A binder for this site on the STAS/SEC14 domain-containing protein from Adhaeribacter had to cover exposed phenylalanine and methionine side chains while accommodating the charged and polar groups around them. Burying a greasy patch is generally favorable, but any polar group stripped of its water along the way needs a new partner.

The target sequence was: MIYFDKPFATIELEQENNLLVLTWHGFANSEEFQEARTKAVQLSRLHGIKRWVSNMKEMKAIRQADQEWSVNTWLPEFLTLNIEKWAIVVSDDMFNQMAMSSMMSKMRPRLPYPVEYFQDVNAARNWAVR

The starting binder was a nanobody (VHH): QVQLVESGGGSVQPGGSLRLSCVVSGYPLSSLPVGWFRQVPGKGLEWVSGIIVGSSKTYYADSVKGRFTISQDNAKNTVYLQMNSLKPEDTAMYYCAAPPEDFDPNEEPYYWGKGTQVTVSS

Structure prediction before any mutation:
């Protein structure tokens, strides 16, 4: 079921699999980026979601300020969730890959559960729900 | 408004060195990433290296790691690619690119330079 559907991002819940799939589409400005990430945490809390897929395949660059916001503001809220697995579908865009690497180098030591990288959303989803 | 201008290409023998420059105007270099890409005619673009200024982080493709060094000089709004131990397979048109500061989800415009040719041959 789709709970958020904007030109820059889509959030789907598969409640039978306790799964949230956040799919990014191209560019998102700071307001859009922060809205989608905040909504995903809110939906996860409301529905008791434990499995995440971040599908970044088609996502482009992430602004430096939003990378900093993710580490400093968003992550503390994300850590209040009882997430068990986080699958990331790697973007085809090298500026996105650089941004994700930079953010994850700061975030990963604080995450107490597996984070795995995939080239394909179906592989990511299958891993996350097991 | 935003322009990226590459320079420093040329012809060298295998084992030689070149330094490419990417002069950026209309873009706050100190806050946004810049990347180097290359293209051999008839092939797709290959990412070579990138720099994220605020984090002091640099990134390299496996094919150039240890041989190329990316750096920047914010006072000159310039990103450099120092290329050492050049090989014939490094022959390509080299481009610098940067993402826009203001994104539109319905547009995918990166800023690109016109390129500078690097030729490595005996």
């Amino acid at each position: 079921m789709i709970y958020f559907d904007k030109p820059f991002a889509t959030i789907e819940l598969e409640q039978e699999n306790n799964l949230l799939v956040l799919t990014w589409h191209g560019f998102a400005n700071s307001e859009e980026f922060q809205e989608a990430r905040t909504k995903a945490v809110q939906l996860s809390r409301l529905h008791g979601i434990k499995r995440w897929v971040s599908n970044m395949k088609e996502m482009k660059a992430i602004r430096q300020a939003d990378q900093e916001w993710s580490v400093n503001t968003w992550l503390p809220e994300f850590l209040t969730l009882n997430i068990e697995k986080w699958a990331i579908v790697v973007s085809d865009d090298m500026f996105n890959q650089m941004a994700m690497s930079s953010m994850m180098s700061k975030m990963r030591p604080r995450l107490p559960y597996p984070v795995e990288y995939f080239q394909d959303v179906n592989a990511a989803r299958n891993w996350a729900v097991r | 408004q935003v322009q990226l201008v590459e320079s420093g290409g040329g012809s060298v023998q295998p084992g030689g060195s070149l330094r490419l420059s990417c002069v950026v105007s209309g873009y706050p270099l100190s806050s946004l990433p810049v990347g180097w890409f290359r293209q051999v005619p008839g092939k797709g673009l290959e990412w070579v290296s990138g720099i994220i200024v605020g984090s002091s982080k640099t990134y390299y493709a496996d094919s150039v790691k240890g041989r190329f060094t990316i750096s920047q000089d914010n006072a000159k709004n310039t990103v450099y690619l120092q290329m050492n131990s050049l090989k014939p397979e490094d022959t390509a048109m080299y481009y610098c690119a940067a993402p826009p500061e203001d994104f539109d989800p319905n547009e995918e415009p990166y800023y690109w330079g016109k390129g500078t040719q690097v030729t490595v041959s005996s």

Numbering runs sequentially along each chain, not by an antibody scheme. Every structure and effect described here came from a computed prediction of the interface, not from measurement. Each mutant was made from the best design so far, the baseline, and compared with it.

The swap G50F put a benzyl side chain on a CDR2 glycine that only grazed the target's M98. The mutant ranked far worse than the starting design and could not be placed reliably on the target. With no trustworthy contacts to read, the simplest guess was that the ring had no room.

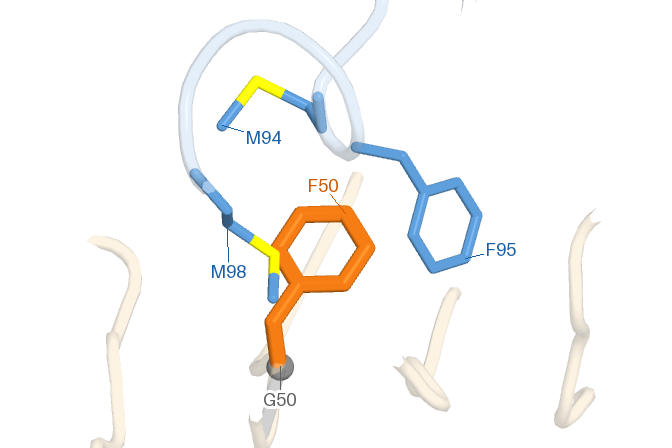
G50F laid onto the earlier design's pose, with the old residue in gray, the new side chain in orange and target M94, F95 and M98 in blue. The close-ups each come from a single predicted structure, whose polar contacts are dashed; the text goes by what most predictions agree on, which may be fewer bonds.

Y59W exchanged a CDR2 tyrosine, which lay against target M98, for tryptophan. This ranked better and became the baseline. The indole kept the methionine contact and also reached target S101, so the broader ring probably covered more of that helix.

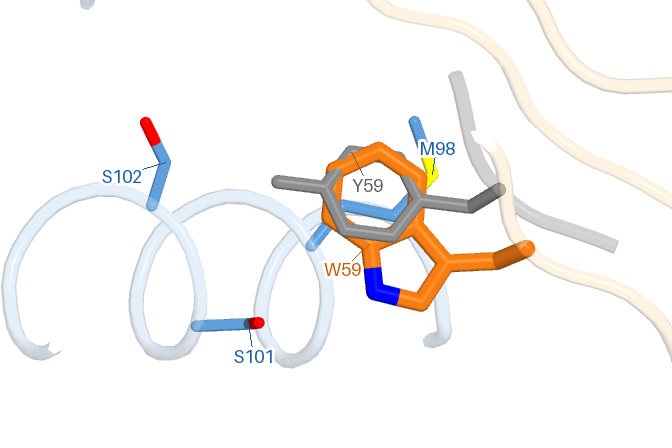
Y59W beside target M98, S101 and S102.

In CDR1, P33V replaced a proline that rested on the target's Q64 and F95. The ranking was essentially unchanged, and the swap was not kept. Valine touched the same two residues, as might be expected of a nonpolar side chain of similar size.

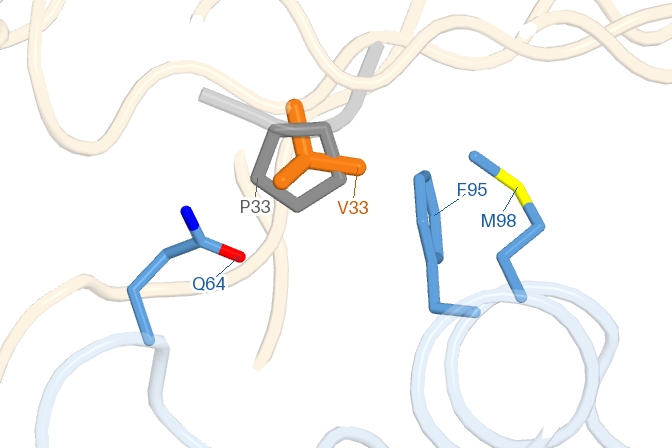
P33V with target Q64, F95 and M98.

P33M gave that same proline's place, against target Q64 and F95, to a longer, flexible side chain. It ranked better and was carried forward. Methionine touched F95 but not Q64, while the binder's I52 and K57 picked up contacts with target M98 and S102, respectively. Since valine had made no difference, the benefit may have come from methionine's reach and a small resettling of CDR2.

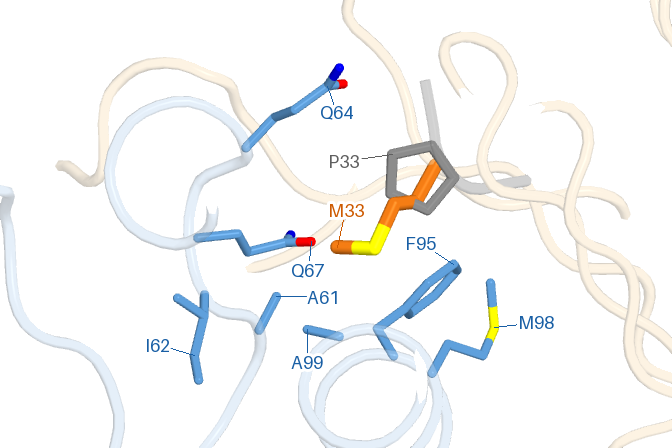
P33M among target residues including Q64, F95 and M98.

The CDR3 proline changed by P99V sat against both A61 and F95 of the target. This mutant ranked far worse. Valine held F95 alone, and the binder's M33, I52 and K57 lost contacts as its framework residues F37 and W47 gained others. Such scattered changes suggested that proline's constrained backbone had helped to seat the whole binding face.

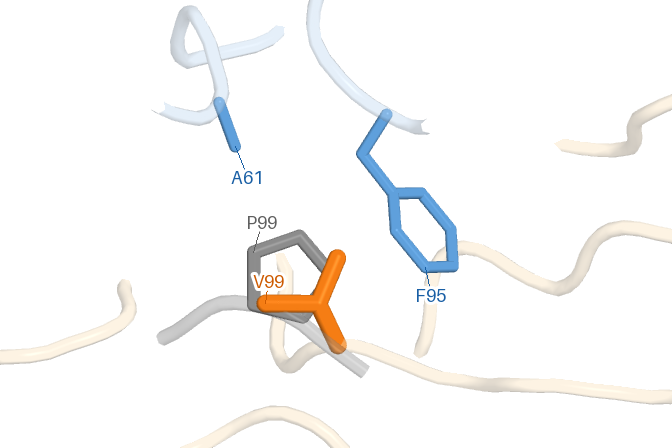
P99V next to target A61 and F95.

G35M added a long side chain to a CDR1 glycine in marginal contact with target F95. The result was a far worse ranking. Methionine reached target M94, F95 and M98, but the binder's F37 lost its hold on F95. The added bulk seemed to crowd out existing packing, a cost that the new hydrophobic contacts did not repay.

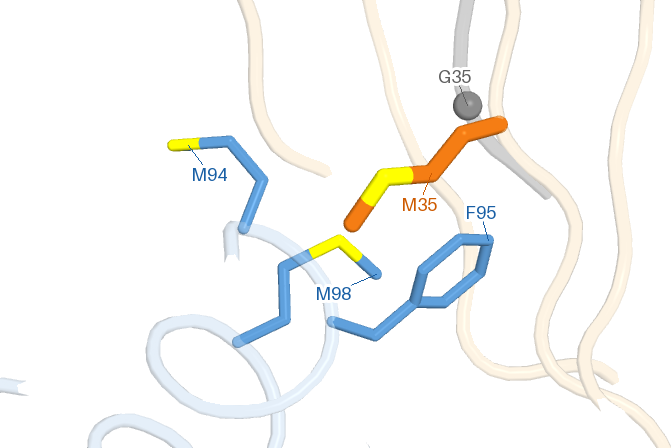
G35M facing target M94, F95 and M98.

S31T added a methyl group to a CDR1 serine that just brushed target Q64. It ranked level with the baseline, and serine stayed. The threonine made a backbone hydrogen bond to Q64, which may have been worth little more than the bond to water it would replace.

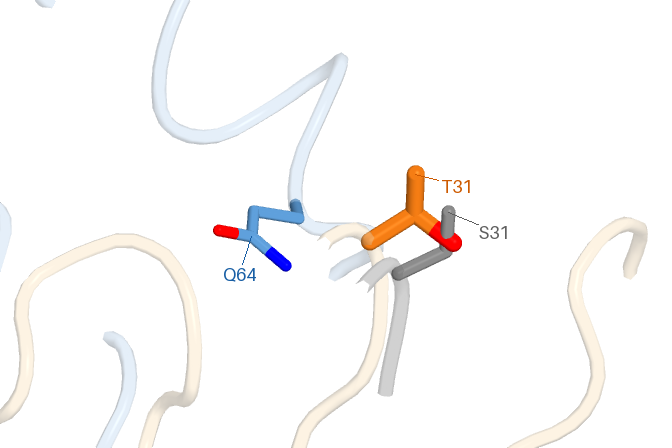
S31T alongside target Q64.

With A98N, a CDR3 alanine that scarcely met target F95 became asparagine. The mutant ranked worse. Contact with F95 remained minimal, and the binder's E101 gained packing against target R63, so the contacts did not explain the drop.

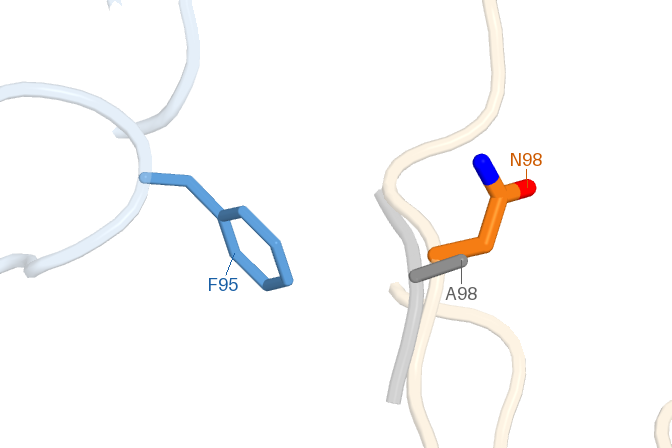
A98N near target F95.

P99N put a polar amide in place of the CDR3 proline lying on target A61 and F95. It ranked far worse, and no dependable arrangement of the complex emerged. Asparagine offered neither proline's backbone restraint nor its nonpolar surface, and either loss could have mattered.

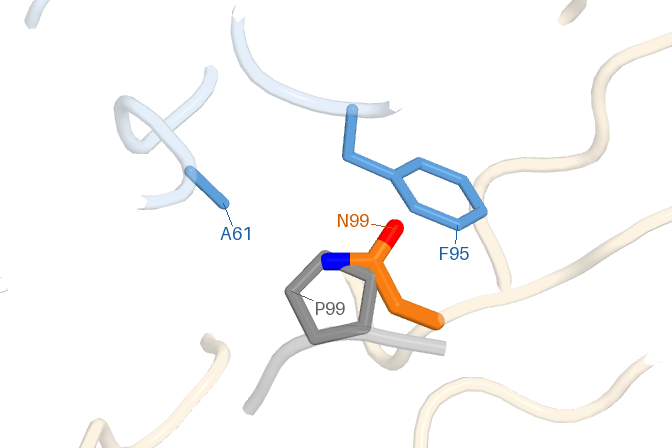
P99N with target A61 and F95.

Y110F removed the hydroxyl from a CDR3 tyrosine that touched target F27, A61, D93 and F95 and made hydrogen bonds to D93 and the A61 backbone. The mutant came out far worse, with its position on the target left uncertain. Because phenylalanine retained the ring, the hydroxyl's hydrogen bonds were the likely loss.

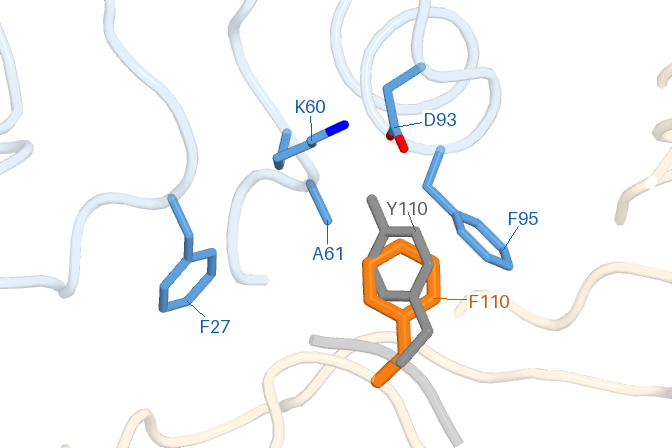
Y110F amid target F27, K60, A61, D93 and F95.

A97M lengthened a CDR3 alanine already in contact with target F95. This ranked worse than the baseline. Methionine still met F95 and found no additional partner, which suggested that a methyl group filled the space adequately.

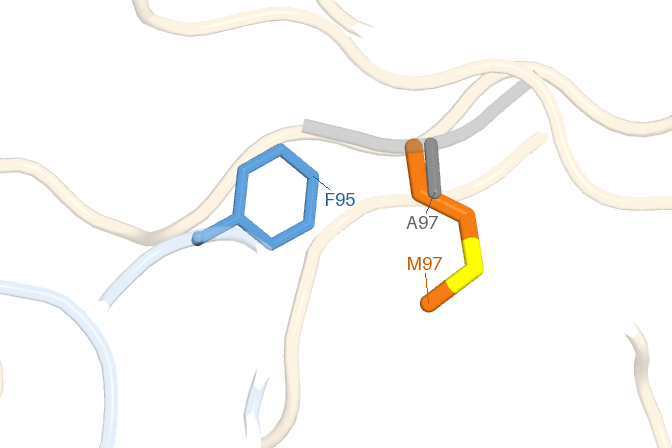
A97M beside target F95.

Back in CDR2, G54R placed arginine at a glycine that made only glancing contact with target Q64. The mutant ranked better and took over as the baseline. Arginine formed a salt bridge with target E68, the likeliest source of the gain, since its long side chain reached a charge that glycine could not. Elsewhere, the binder's S31 and E101 gained hydrogen bonds to target Q64, both involving backbone atoms, while its P109 came away from target F27.

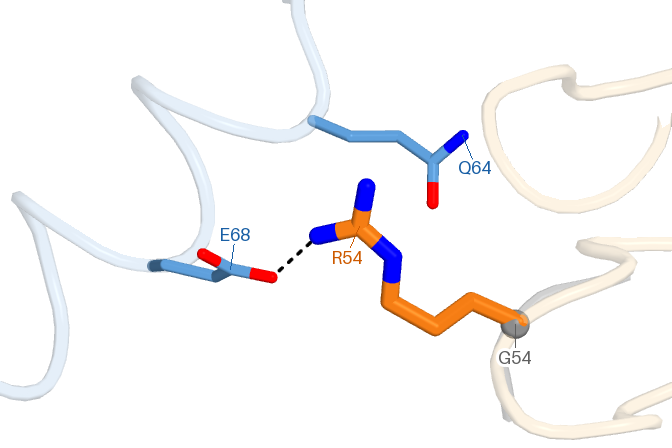
G54R with target Q64 and E68.

P99Y set a large aromatic side chain where the CDR3 proline met target A61 and F95. Its ranking was far worse. Tyrosine touched target A61, F95 and M98 and made hydrogen bonds to Q67 and the I62 backbone, but the nanobody shifted. Its S31 and M33 lost their contacts, and its framework packing around target M94 and M98 rearranged. The ring apparently won its own contacts at the expense of the overall fit.

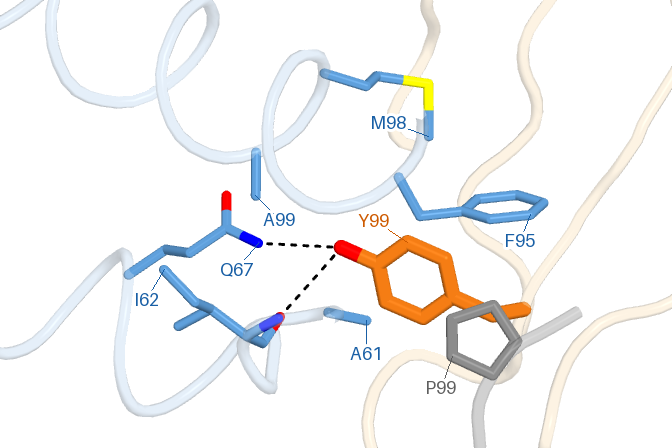
P99Y among target residues including A61, I62, Q67, F95 and M98.

K57E reversed the charge of a CDR2 lysine that was hydrogen-bonded to target S105. It ranked better, and the swap joined the baseline. Glutamate instead lay against target S102 and made a hydrogen bond to it. With target K106 nearby, a negative charge may also have suited this helix better, although no salt bridge appeared.

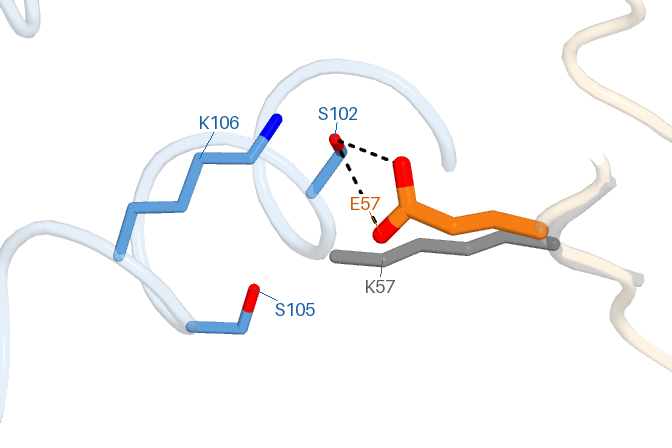
K57E near target S102, S105 and K106.

E57L then replaced that glutamate, with its packing and hydrogen bond at target S102, by a nonpolar residue of similar size. The mutant ranked worse, so glutamate was retained. Leucine preserved the packing but offered neither hydrogen bond nor charge, pointing to the carboxylate as the useful part.

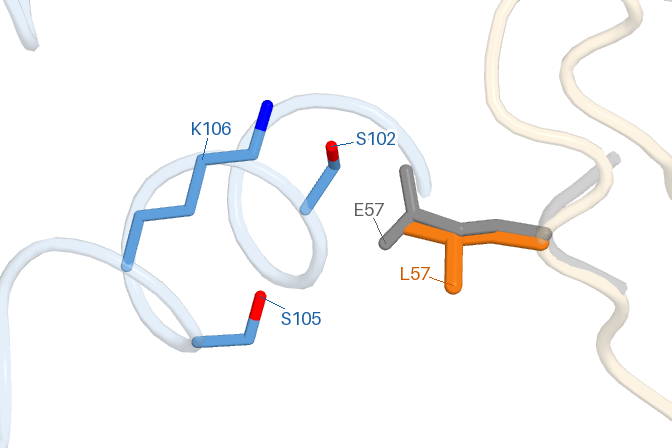
E57L near target S102, S105 and K106.

Y110H put a smaller, polar ring in place of the CDR3 tyrosine that contacted target F27 and F95 and bonded to D93 and the A61 backbone. It ranked worse. Histidine kept a hydrogen bond to D93 and contact with F95, but lost F27 and A61. The surviving bond may explain why it fell less than phenylalanine had.

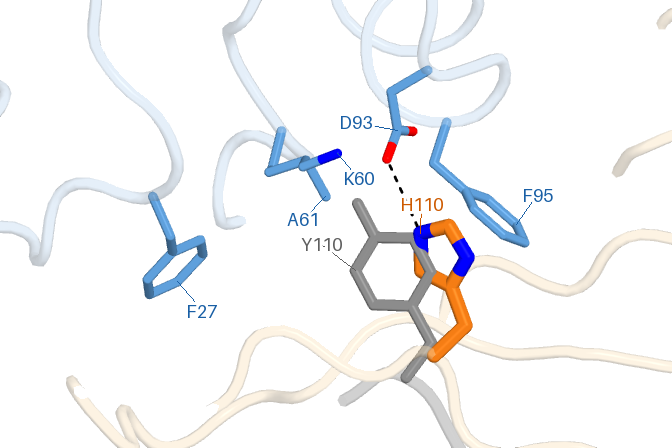
Y110H with target F27, K60, A61, D93 and F95.

Y110W enlarged the ring at that same tyrosine, set among target F27, A61, D93 and F95. This mutant ranked far worse. Tryptophan touched only F95 and made neither hydrogen bond, while the binder's W59 lost target S102 and its A97 lost F95. Indole can donate a hydrogen bond, but its size and geometry presumably kept the donor out of position.

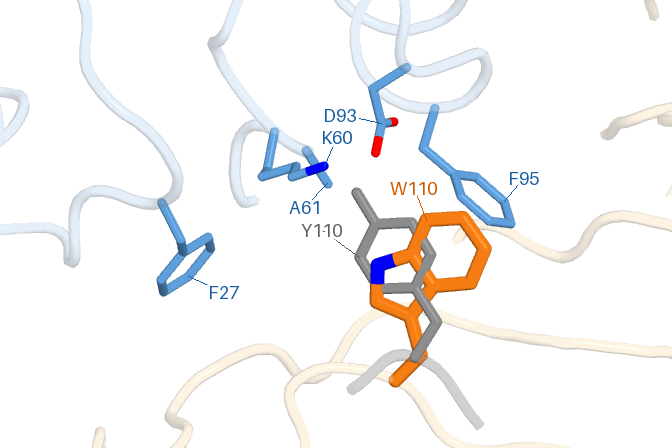
Y110W surrounded by target F27, K60, A61, D93 and F95.

The best design overall was P33M+G54R+K57E+Y59W. It ranked far better than the starting nanobody, and its interface was predicted with confidence.

Its sequence was: QVQLVESGGGSVQPGGSLRLSCVVSGYPLSSLMVGWFRQVPGKGLEWVSGIIVRSSETWYADSVKGRFTISQDNAKNTVYLQMNSLKPEDTAMYYCAAPPEDFDPNEEPYYWGKGTQVTVSS

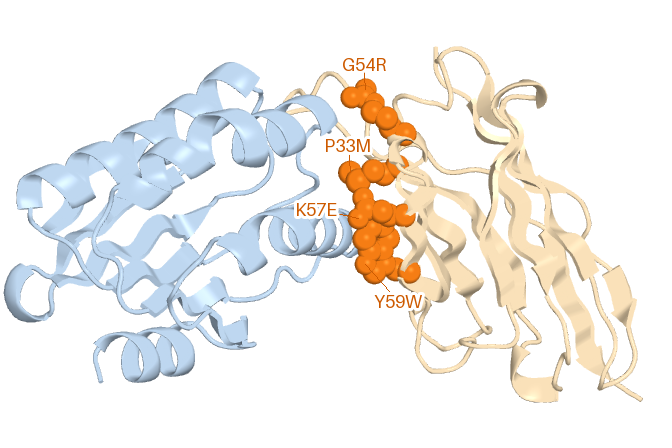
The whole final complex, with the target in pale blue, the binder in pale orange and the side chains from P33M+G54R+K57E+Y59W as orange spheres.

Taken together, the predictions favored a close nonpolar fit over the target's M94, F95 and M98. The binder's M33, F37, A97, P99 and Y110 gathered around F95, its W47 covered M94, and its I52 and W59 lay on M98. Extra size paid at binder positions 33 and 59, as a flexible methionine and a broad aromatic ring. Position 110 did best with tyrosine, whose ring packed while its hydroxyl could bond to both target D93 and the A61 backbone, and position 99 did best with proline.

Around that patch, the predictions favored polar side chains matched to particular partners: a long cation at binder position 54 for target E68, and a carboxylate at 57 for target S102. The binder's E101 and D102 also paired with target R63, and its F103 and P105 covered target F27, though no swap tested those positions.

The changes to avoid, for predicted binding, were replacing the binder's P99 or Y110, putting bulky residues at its G35, G50 or A97, introducing asparagine at 98, and trading the carboxylate at 57 for leucine. The modelled interface generally rewarded side chains that reached a new partner while leaving the fit around target F95 intact.